Engineer: The target is a MerR family transcriptional regulator from Scytonemataceae: MGKFMWKVAEFGELVGVSCSTLRRWEREKKLIPERTLGNQRIYTEEHLGIARNLKGGKVPSRVIKGRLKTLRL

The starting antibody Fv, numbered sequentially along each chain, is: VH: EVQLVESGGGLVQPGGSLRLSCAASGFTLSIYLIHWVRQAPGKGLEWVAYIYTKKGFISYADSVKGRFTISADTSKNTAYLQMNSLRAEDTAVYYCARDKDNEGKYNEMAYWGQGTLVTVSS VL: DIQMTQSPSSLSASVGDRVTITCRASQSVLKGLAWYQQKPGKAPKLLIYSASSLQSGVPSRFSGSRSGTDFTLTISSLQPEDFATYYCQQAVVSPYTFGQGTKVEIK

A model of the two together, with the target as the first chain:
Amino acid sequence: MGKFMWKVAEFGELVGVSCSTLRRWEREKKLIPERTLGNQRIYTEEHLGIARNLKGGKVPSRVIKGRLKTLRL
Amino acid sequence: EVQLVESGGGLVQPGGSLRLSCAASGFTLSIYLIHWVRQAPGKGLEWVAYIYTKKGFISYADSVKGRFTISADTSKNTAYLQMNSLRAEDTAVYYCARDKDNEGKYNEMAYWGQGTLVTVSS
Amino acid sequence: DIQMTQSPSSLSASVGDRVTITCRASQSVLKGLAWYQQKPGKAPKLLIYSASSLQSGVPSRFSGSRSGTDFTLTISSLQPEDFATYYCQQAVVSPYTFGQGTKVEIK
């Protein structure tokens, strides 16, 4: 695990949301993590900024990994 | 042997500018986070900024945003802190520090320079 | 920003005493908590990284622990050379904030 990379449980704790919330955000395409070869979710520092905004209810709830580049403003 | 050496401190008037250098030896600067941390006389440690040249990441403390600029010159294995619009409260010993490792998830500062004193006084 | 609150701000103890310093993070920092020792006129020295791991070259009388957002530095048997100020630092997200410090004075 490199610099600024977190697994789903670590990232949930860091943001203050449940793992199920993070999985829901992925399903809703609001925040799409990177994946390991073993298909584990990996969140980055870029995702942290997005997640904090999603938790706070601010726009850019439209920002999604994969479509993050389309919505990143 | 990992070594960091700060230079460029001195006496400057409020509103003035200084450029600090952090010369690194014994490791490749660009693959580690390099931090600036300051300590006002008789006070605690205050994180100022980091640069992570490998990924192009930079971050600043709110107290210095817009006034200070961190940079690095990989050919000289040296980081810099450009300090503009200096204020009396910027008076401190300025340390540069390197993270413990370049692969871990936490940014603990294992290697420190000796510090360079910046005094902002009229 | 994550606030790091240390206590006590200072303490006096005798050689051989067990000394405990605490640090509380305002939100989760996972295990990303470091402890530093600083002696007058010198740069800080890393003692403990990742909440509980002992840095190379640091005496085994130093230890760190975590319970949620509460962190503890313990010196099991205080030595004369342990006179210093101790800082915690959260190491998970910038700004990498420090606690305000705990000055340990030897009687």
């Amino acid at each position: 695990m490199g610099k600024f990379m977190w697994k789903v449980a670590e990232f949930g704790e860091l943001v203050g949301v449940s793992c199920s919330t993070l999985r829901r955000w992925e399903r809703e395409k609001k925040l799409i993590p990177e994946r390991t070869l073993g298909n584990q979710r990996i969140y980055t520092e870029e995702h942290l900024g997005i997640a904090r905004n999603l938790k706070g209810g601010k726009v850019p709830s439209r920002v999604i990994k994969g479509r993050l580049k389309t919505l990143r403003l | 042997e990992v070594q960091l050496v700060e230079s460029g401190g001195g006496l400057v008037q409020p509103g003035g500018s200084l450029r600090l250098s952090c010369a690194a030896s014994g490791f490749t600067l660009s693959i580690y986070l390099i931090h600036w941390v300051r300590q006002a006389p008789g006070k605690g440690l205050e994180w100022v900024a980091y640069i992570y040249t490998k990924k192009g990441f930079i971050s600043y403390a709110d107290s210095v945003k817009g006034r200070f600029t961190i940079s690095a010159d990989t050919s000289k294995n040296t980081a810099y802190l450009q300090m503009n619009s200096l204020r009396a409260e910027d008076t401190a010993v300025y340390y540069c520090a390197r993270d413990k490792d370049n692969e871990g998830k936490y940014n603990e500062m294992a290697y420190w320079g000796q510090g360079t004193l910046v005094t902002v006084s009229s | 920003d994550i606030q790091m609150t240390q206590s006590p701000s200072s303490l006096s103890a005798s050689v051989g005493d067990r000394v405990t310093i605490t640090c509380r993070a305002s939100q989760s920092v996972l295990k990303g908590l470091a402890w530093y020792q600083q002696k007058p006129g010198k740069a800080p020295k890393l003692l403990i990284y990742s909440a509980s791991s002992l840095q190379s070259g640091v005496p085994s009388r130093f230890s760190g622990s975590r319970s949620g957002t509460d962190f503890t530095l313990t010196i099991s048997s205080l030595q004369p050379e342990d006179f210093a100020t101790y800082y915690c630092q959260q190491a998970v997200v910038s700004p990498y904030t420090f606690g305000q410090g705990t000055k340990v004075e030897i009687k």

Analyst: All structures and outcomes here come from computational predictions of the interface, not from measurements.

Engineer: In CDR-L1, VL L30 rests against target E10 and E13; in CDR-L3, VL Y96 grazes target F4. Do L30F and Y96F together weaken binding?

Analyst: No, predicted binding is about equal, so the starting design remains our reference. VL F30 adds target L14, VL F96 packs against target F4, and VH Y50 hydrogen-bonds to target E45. Losing the salt bridge from framework VL R66 to target E13 may offset these gains.

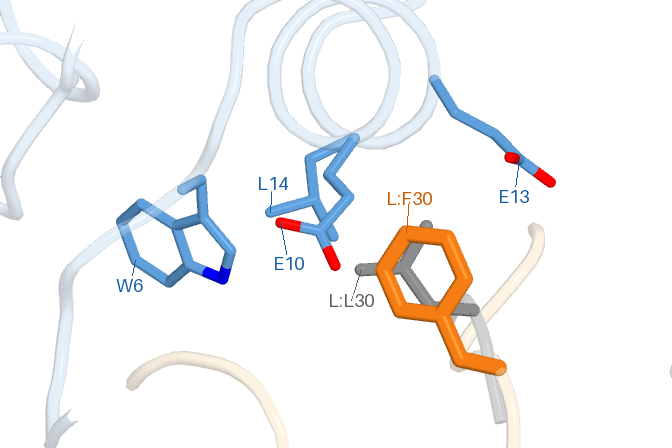
VL L30F, with the old side chain gray, the new one orange, and target W6, E10, E13 and L14 blue. Here and below, any dashes link polar atoms that lie close in one sampled model; a bond that most other predictions lack is treated as absent in the text.

Engineer: VH L33 in CDR-H1 touches target K3 and F4, and VH F57 in CDR-H2 also meets that phenylalanine. How does L33E with F57W alter recognition?

Analyst: Predicted recognition worsens. The mutant has no reliable placement on the target, so contacts cannot explain why.

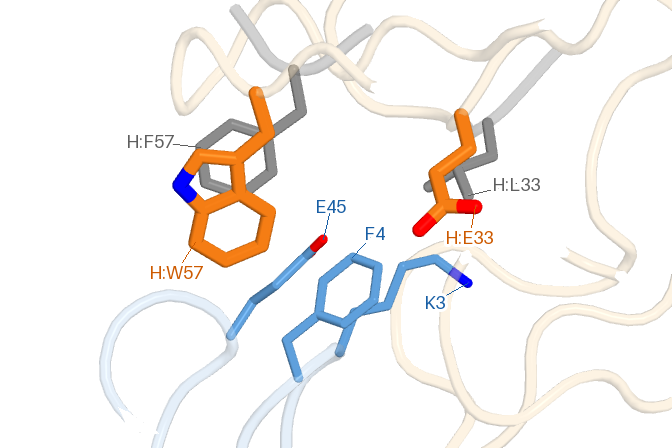
VH L33E and F57W, with target K3, F4 and E45.

Engineer: Does VH L33E alone make a better binder than the reference?

Analyst: No, they are predicted to be on par. The glutamate keeps target F4 and forms a salt bridge with K3, but the binder shifts and CDR-H3 loses some hydrogen bonds while gaining others, perhaps an even trade. The previous setback therefore seems to involve VH F57W, alone or in combination.

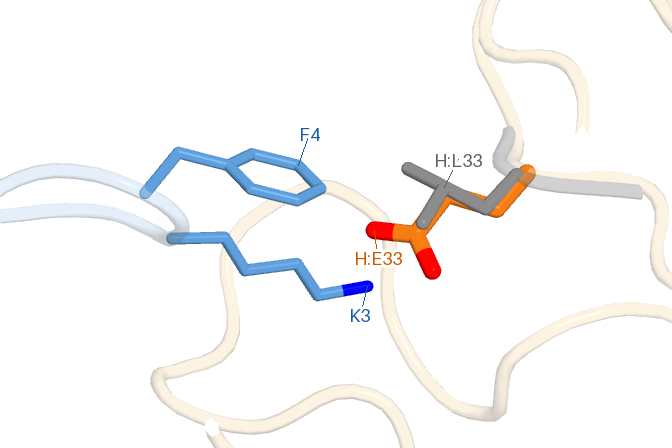
VH L33E beside target K3 and F4, with the old binder overlaid on the new pose.

Engineer: VH Y106 in CDR-H3 makes a backbone hydrogen bond to target K3. Does Y106E enhance binding?

Analyst: No, modelled binding is essentially unaltered. The glutamate only brushes target K3, suggesting that bond is dispensable.

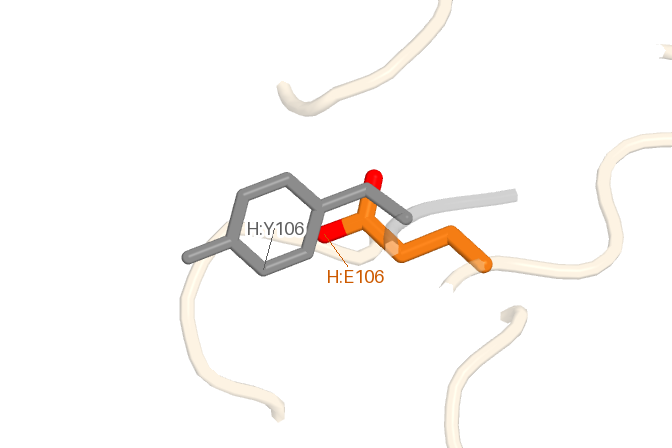
Close-up of VH Y106E.

Engineer: VH L33 contacts target K3 and F4, while VL V92 in CDR-L3 contacts target L14. What is the impact of L33Y with V92R?

Analyst: Strongly negative, by prediction, and no dependable pose emerges. A bulky ring or a charge beside leucine might fit poorly, but their effects cannot be separated.

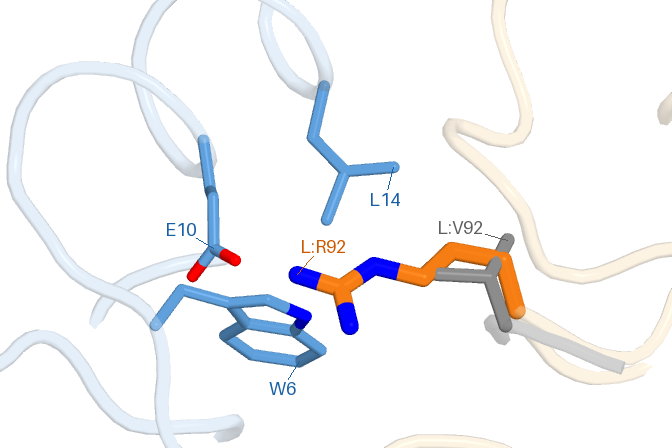
VL V92R overlaid on the earlier pose, with target W6, E10 and L14.

Engineer: VH G104 in CDR-H3 hydrogen-bonds to target K3 through its backbone. How does G104T affect the bound state?

Analyst: Its computed stability is about the same. Threonine keeps the bond, plausibly because it needs no particular side chain.

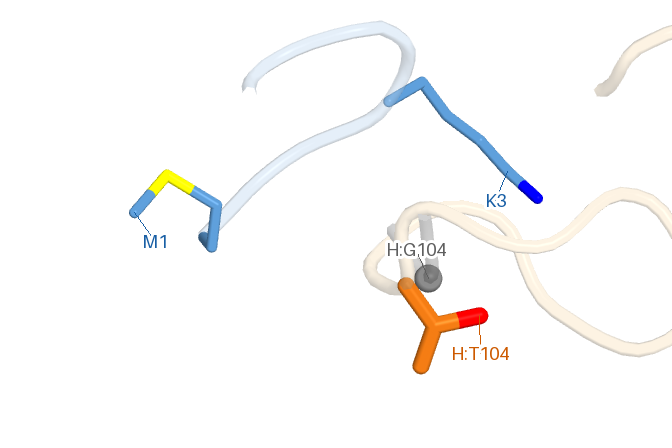
VH G104T, with target M1 and K3.

Engineer: In CDR-L3, VL V93 touches target W6 and L48, and VL Y96 hardly reaches target F4. Do V93L and Y96W make the binder less effective?

Analyst: No, it is predicted to be more effective and becomes the reference. VL L93 touches target L48, and VL W96 lies against target F4. VH D101 gains a salt bridge to target K3, while VH Y52 and N107 lose contacts. The larger hydrophobic pair may fill the interface better.

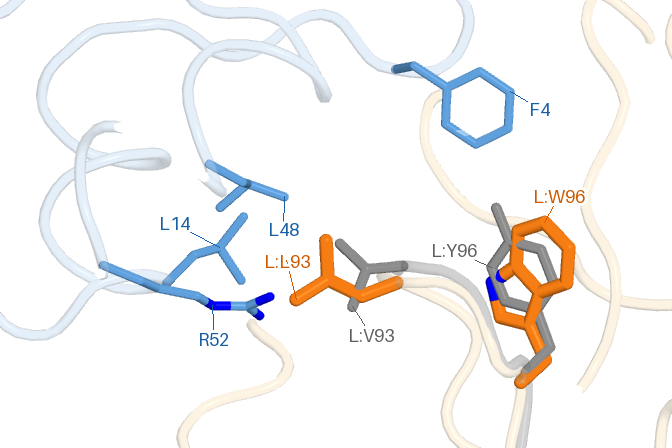
VL V93L and Y96W near target F4, L14, L48 and R52, with the old binder overlaid on the new pose.

Engineer: VH F57 leans on target F4. How does F57R change recognition?

Analyst: Predicted recognition improves, making this the reference. Arginine keeps that contact and adds a salt bridge to target E45. Its long stem and charged tip probably suit a spot between a ring and an acid.

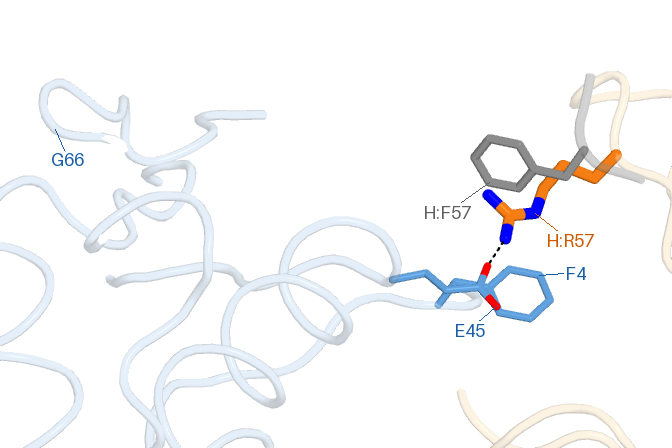
VH F57R, with target F4, E45 and G66.

Engineer: VH Y52 in CDR-H2 now touches target K3 and F4; VH M109 in CDR-H3 has no lasting target contact. Is the Y52W, M109I mutant a better binder?

Analyst: Yes, it is predicted to be, and both substitutions join the reference. Tryptophan keeps the same partners, and isoleucine makes no steady contact. VH K105 gains a hydrogen bond to the target M5 backbone and VH N107 one to target K3, although VH D101 loses its salt bridge and VH G104 its hydrogen bond. A broader ring or a resettled CDR-H3 could be responsible.

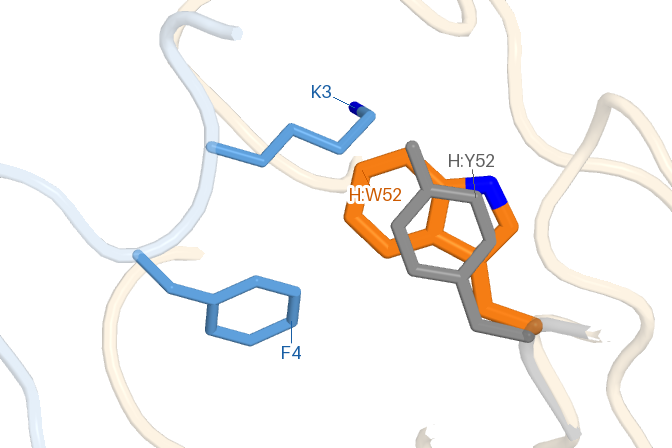
VH Y52W beside target K3 and F4, with the old binder overlaid on the new pose.

Engineer: VH E103 in CDR-H3 skims target M1 and G2, while VL L30 covers target E10, E13 and L14. Does E103Q with L30N enhance binding?

Analyst: No, predicted binding falls sharply, with no trustworthy pose. Losing leucine's packing on the target helix is a plausible cause, but the removed charge may matter too.

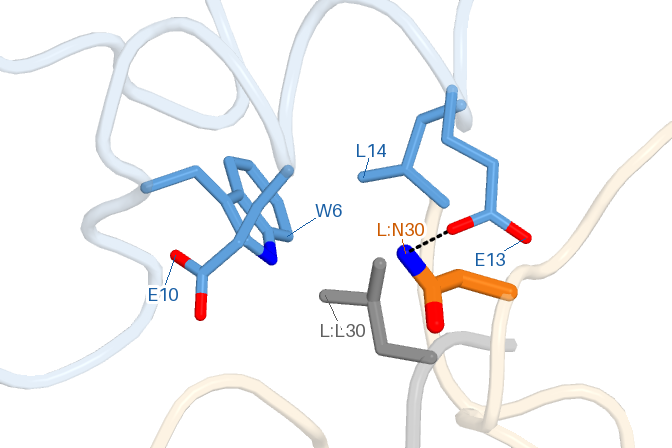
VL L30N, with target W6, E10, E13 and L14.

Engineer: VH K105 bonds to the target M5 backbone and pairs with the charge of target E10. VL S28 in CDR-L1 touches and hydrogen-bonds to target E13. How would you describe the impact of K105Y with S28T?

Analyst: Negative, in the predictions. Tyrosine touches target M1, W6 and E10, hydrogen-bonding to the last, and threonine adds target L14. That may not repay losing both lysine interactions and the bond from VL Q27 to the target L14 backbone.

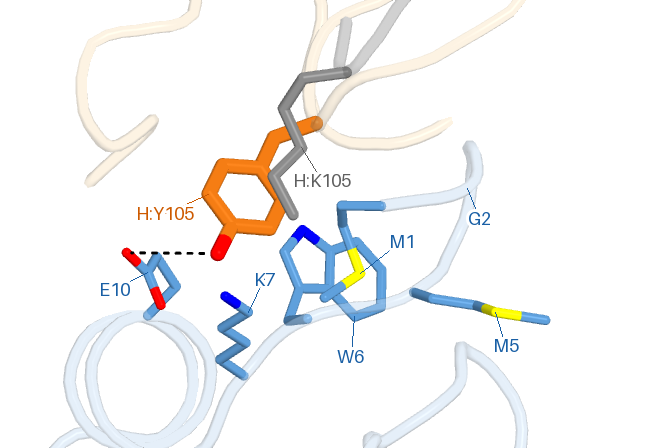
VH K105Y, with target M1, M5, W6 and E10.

Engineer: VL L93 sits against target W6 and L48. What does L93T do to the bound state?

Analyst: The modelled complex is destabilised. VL T93 and S94 hydrogen-bond to target E45, but threonine misses target W6, and the bonds to the target M5 and L14 backbones disappear. Polar contacts seem a poor substitute for leucine's packing.

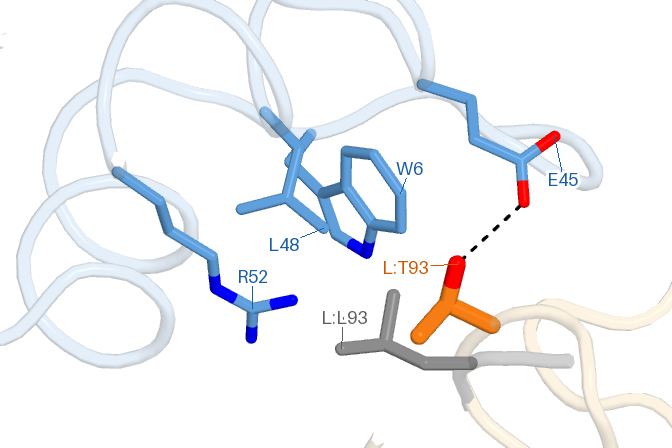
VL L93T, with target W6, E45, L48 and R52.

Engineer: VL V92 now meets target W6 and L14. Does V92L render the binder less effective?

Analyst: Yes, weaker binding is expected. Leucine keeps both partners and VH G104 regains its bond, but VH Y50 loses target F4 and VL Q27 its bond to target L14. The extra bulk may nudge the interface.

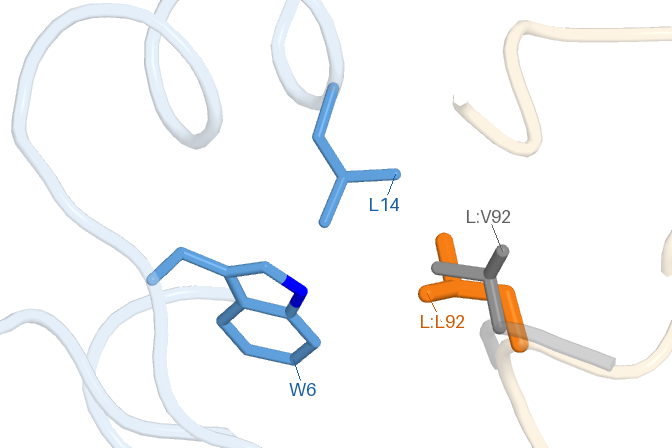
VL V92L, with target W6 and L14.

Engineer: VH Y50 in CDR-H2 contacts target F4, and VL L93 contacts target W6 and L48. How do Y50F and L93W alter recognition?

Analyst: Predicted recognition worsens greatly. VH F50 has no stable contact, and VL W93 trades target W6 for R52. VH K105 and N107 lose hydrogen bonds, though the latter now touches target F4. Either the missing hydroxyl or the large indole could be disruptive.

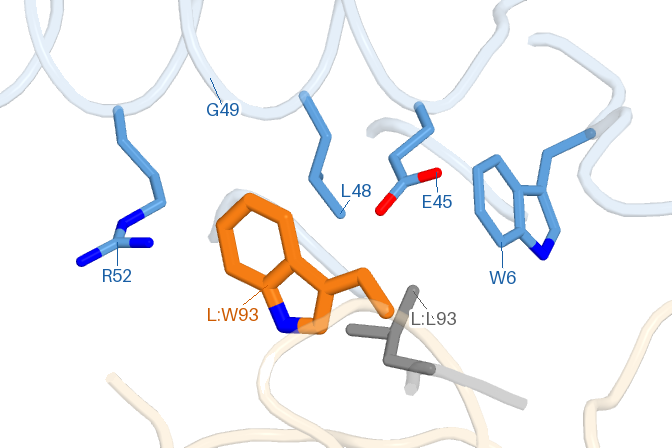
VL L93W, with target W6, E45, L48 and R52.

Engineer: VH K105 holds target M5 and E10, and VL Q27 in CDR-L1 bonds to the target L14 backbone. Does K105Y with Q27F beat the reference?

Analyst: No, it is a poorer binder by prediction. The pose shifts, tyrosine repeats its earlier contacts, and phenylalanine lies against target L14 and V15. Again, added packing apparently fails to replace a salt bridge and bonds to the backbone.

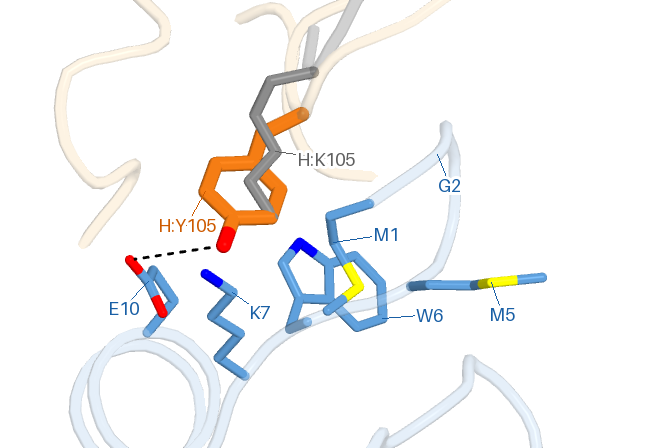
VH K105Y, with target M1, M5, W6 and E10.

Engineer: VH W52 covers target K3 and F4, and VL S28 hydrogen-bonds to target E13. Does the reversion W52Y, together with S28Y, enhance binding?

Analyst: No, computed binding drops steeply. VH Y52 keeps only target F4, and VL Y28 touches target E13 without the hydrogen bond. VH G104 regains its bond, while VH K105 packs against target E10 but releases M5. Losses at either substituted site could contribute.

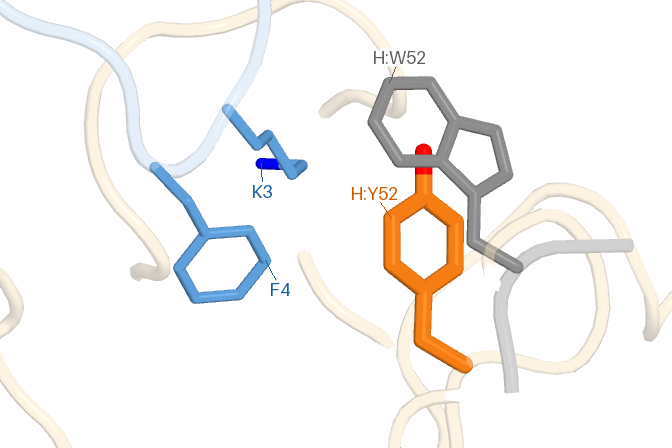
VH W52Y, with target K3 and F4.

Engineer: Which design is best overall?

Analyst: The one carrying VH Y52W, F57R and M109I with VL V93L and Y96W. It is predicted to bind far better than the start, with moderate confidence in its interface: VH: EVQLVESGGGLVQPGGSLRLSCAASGFTLSIYLIHWVRQAPGKGLEWVAYIWTKKGRISYADSVKGRFTISADTSKNTAYLQMNSLRAEDTAVYYCARDKDNEGKYNEIAYWGQGTLVTVSS VL: DIQMTQSPSSLSASVGDRVTITCRASQSVLKGLAWYQQKPGKAPKLLIYSASSLQSGVPSRFSGSRSGTDFTLTISSLQPEDFATYYCQQAVLSPWTFGQGTKVEIK

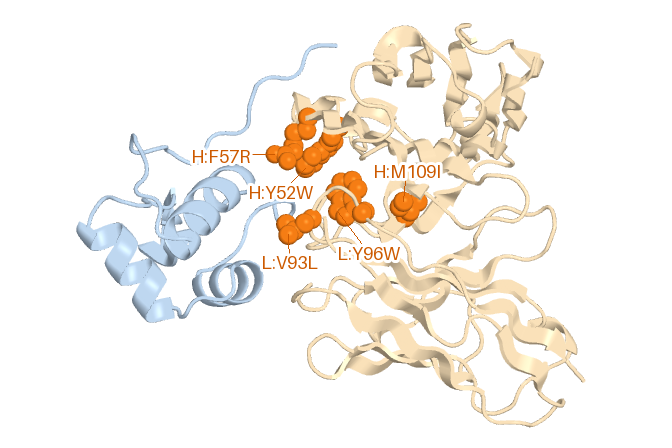
The final complex, with the target pale blue, the binder pale orange and the changed side chains as orange spheres.

Engineer: What does this target want from a binder?

Analyst: The predictions favour surrounding target loop residues K3 and F4 with hydrophobic side chains: VH L33, Y50 and W52, and VL W96. Polar partners complete the site, with VH D99 and N107 meeting target K3, VH R57 meeting E45, VH K105 meeting E10, and VL S28 and R66 meeting E13. Around target W6, L14 and L48, they favour moderately sized aliphatic residues: VL L30, V92 and L93.

They disfavour leucine at VL 92 and threonine at VL 93. Paired substitutions also caution against tryptophan at VH 57 or VL 93, tyrosine at VH 105 or VL 28, asparagine at VL 30 and arginine at VL 92. Among the retained substitutions, only VH F57R has a predicted benefit shown on its own.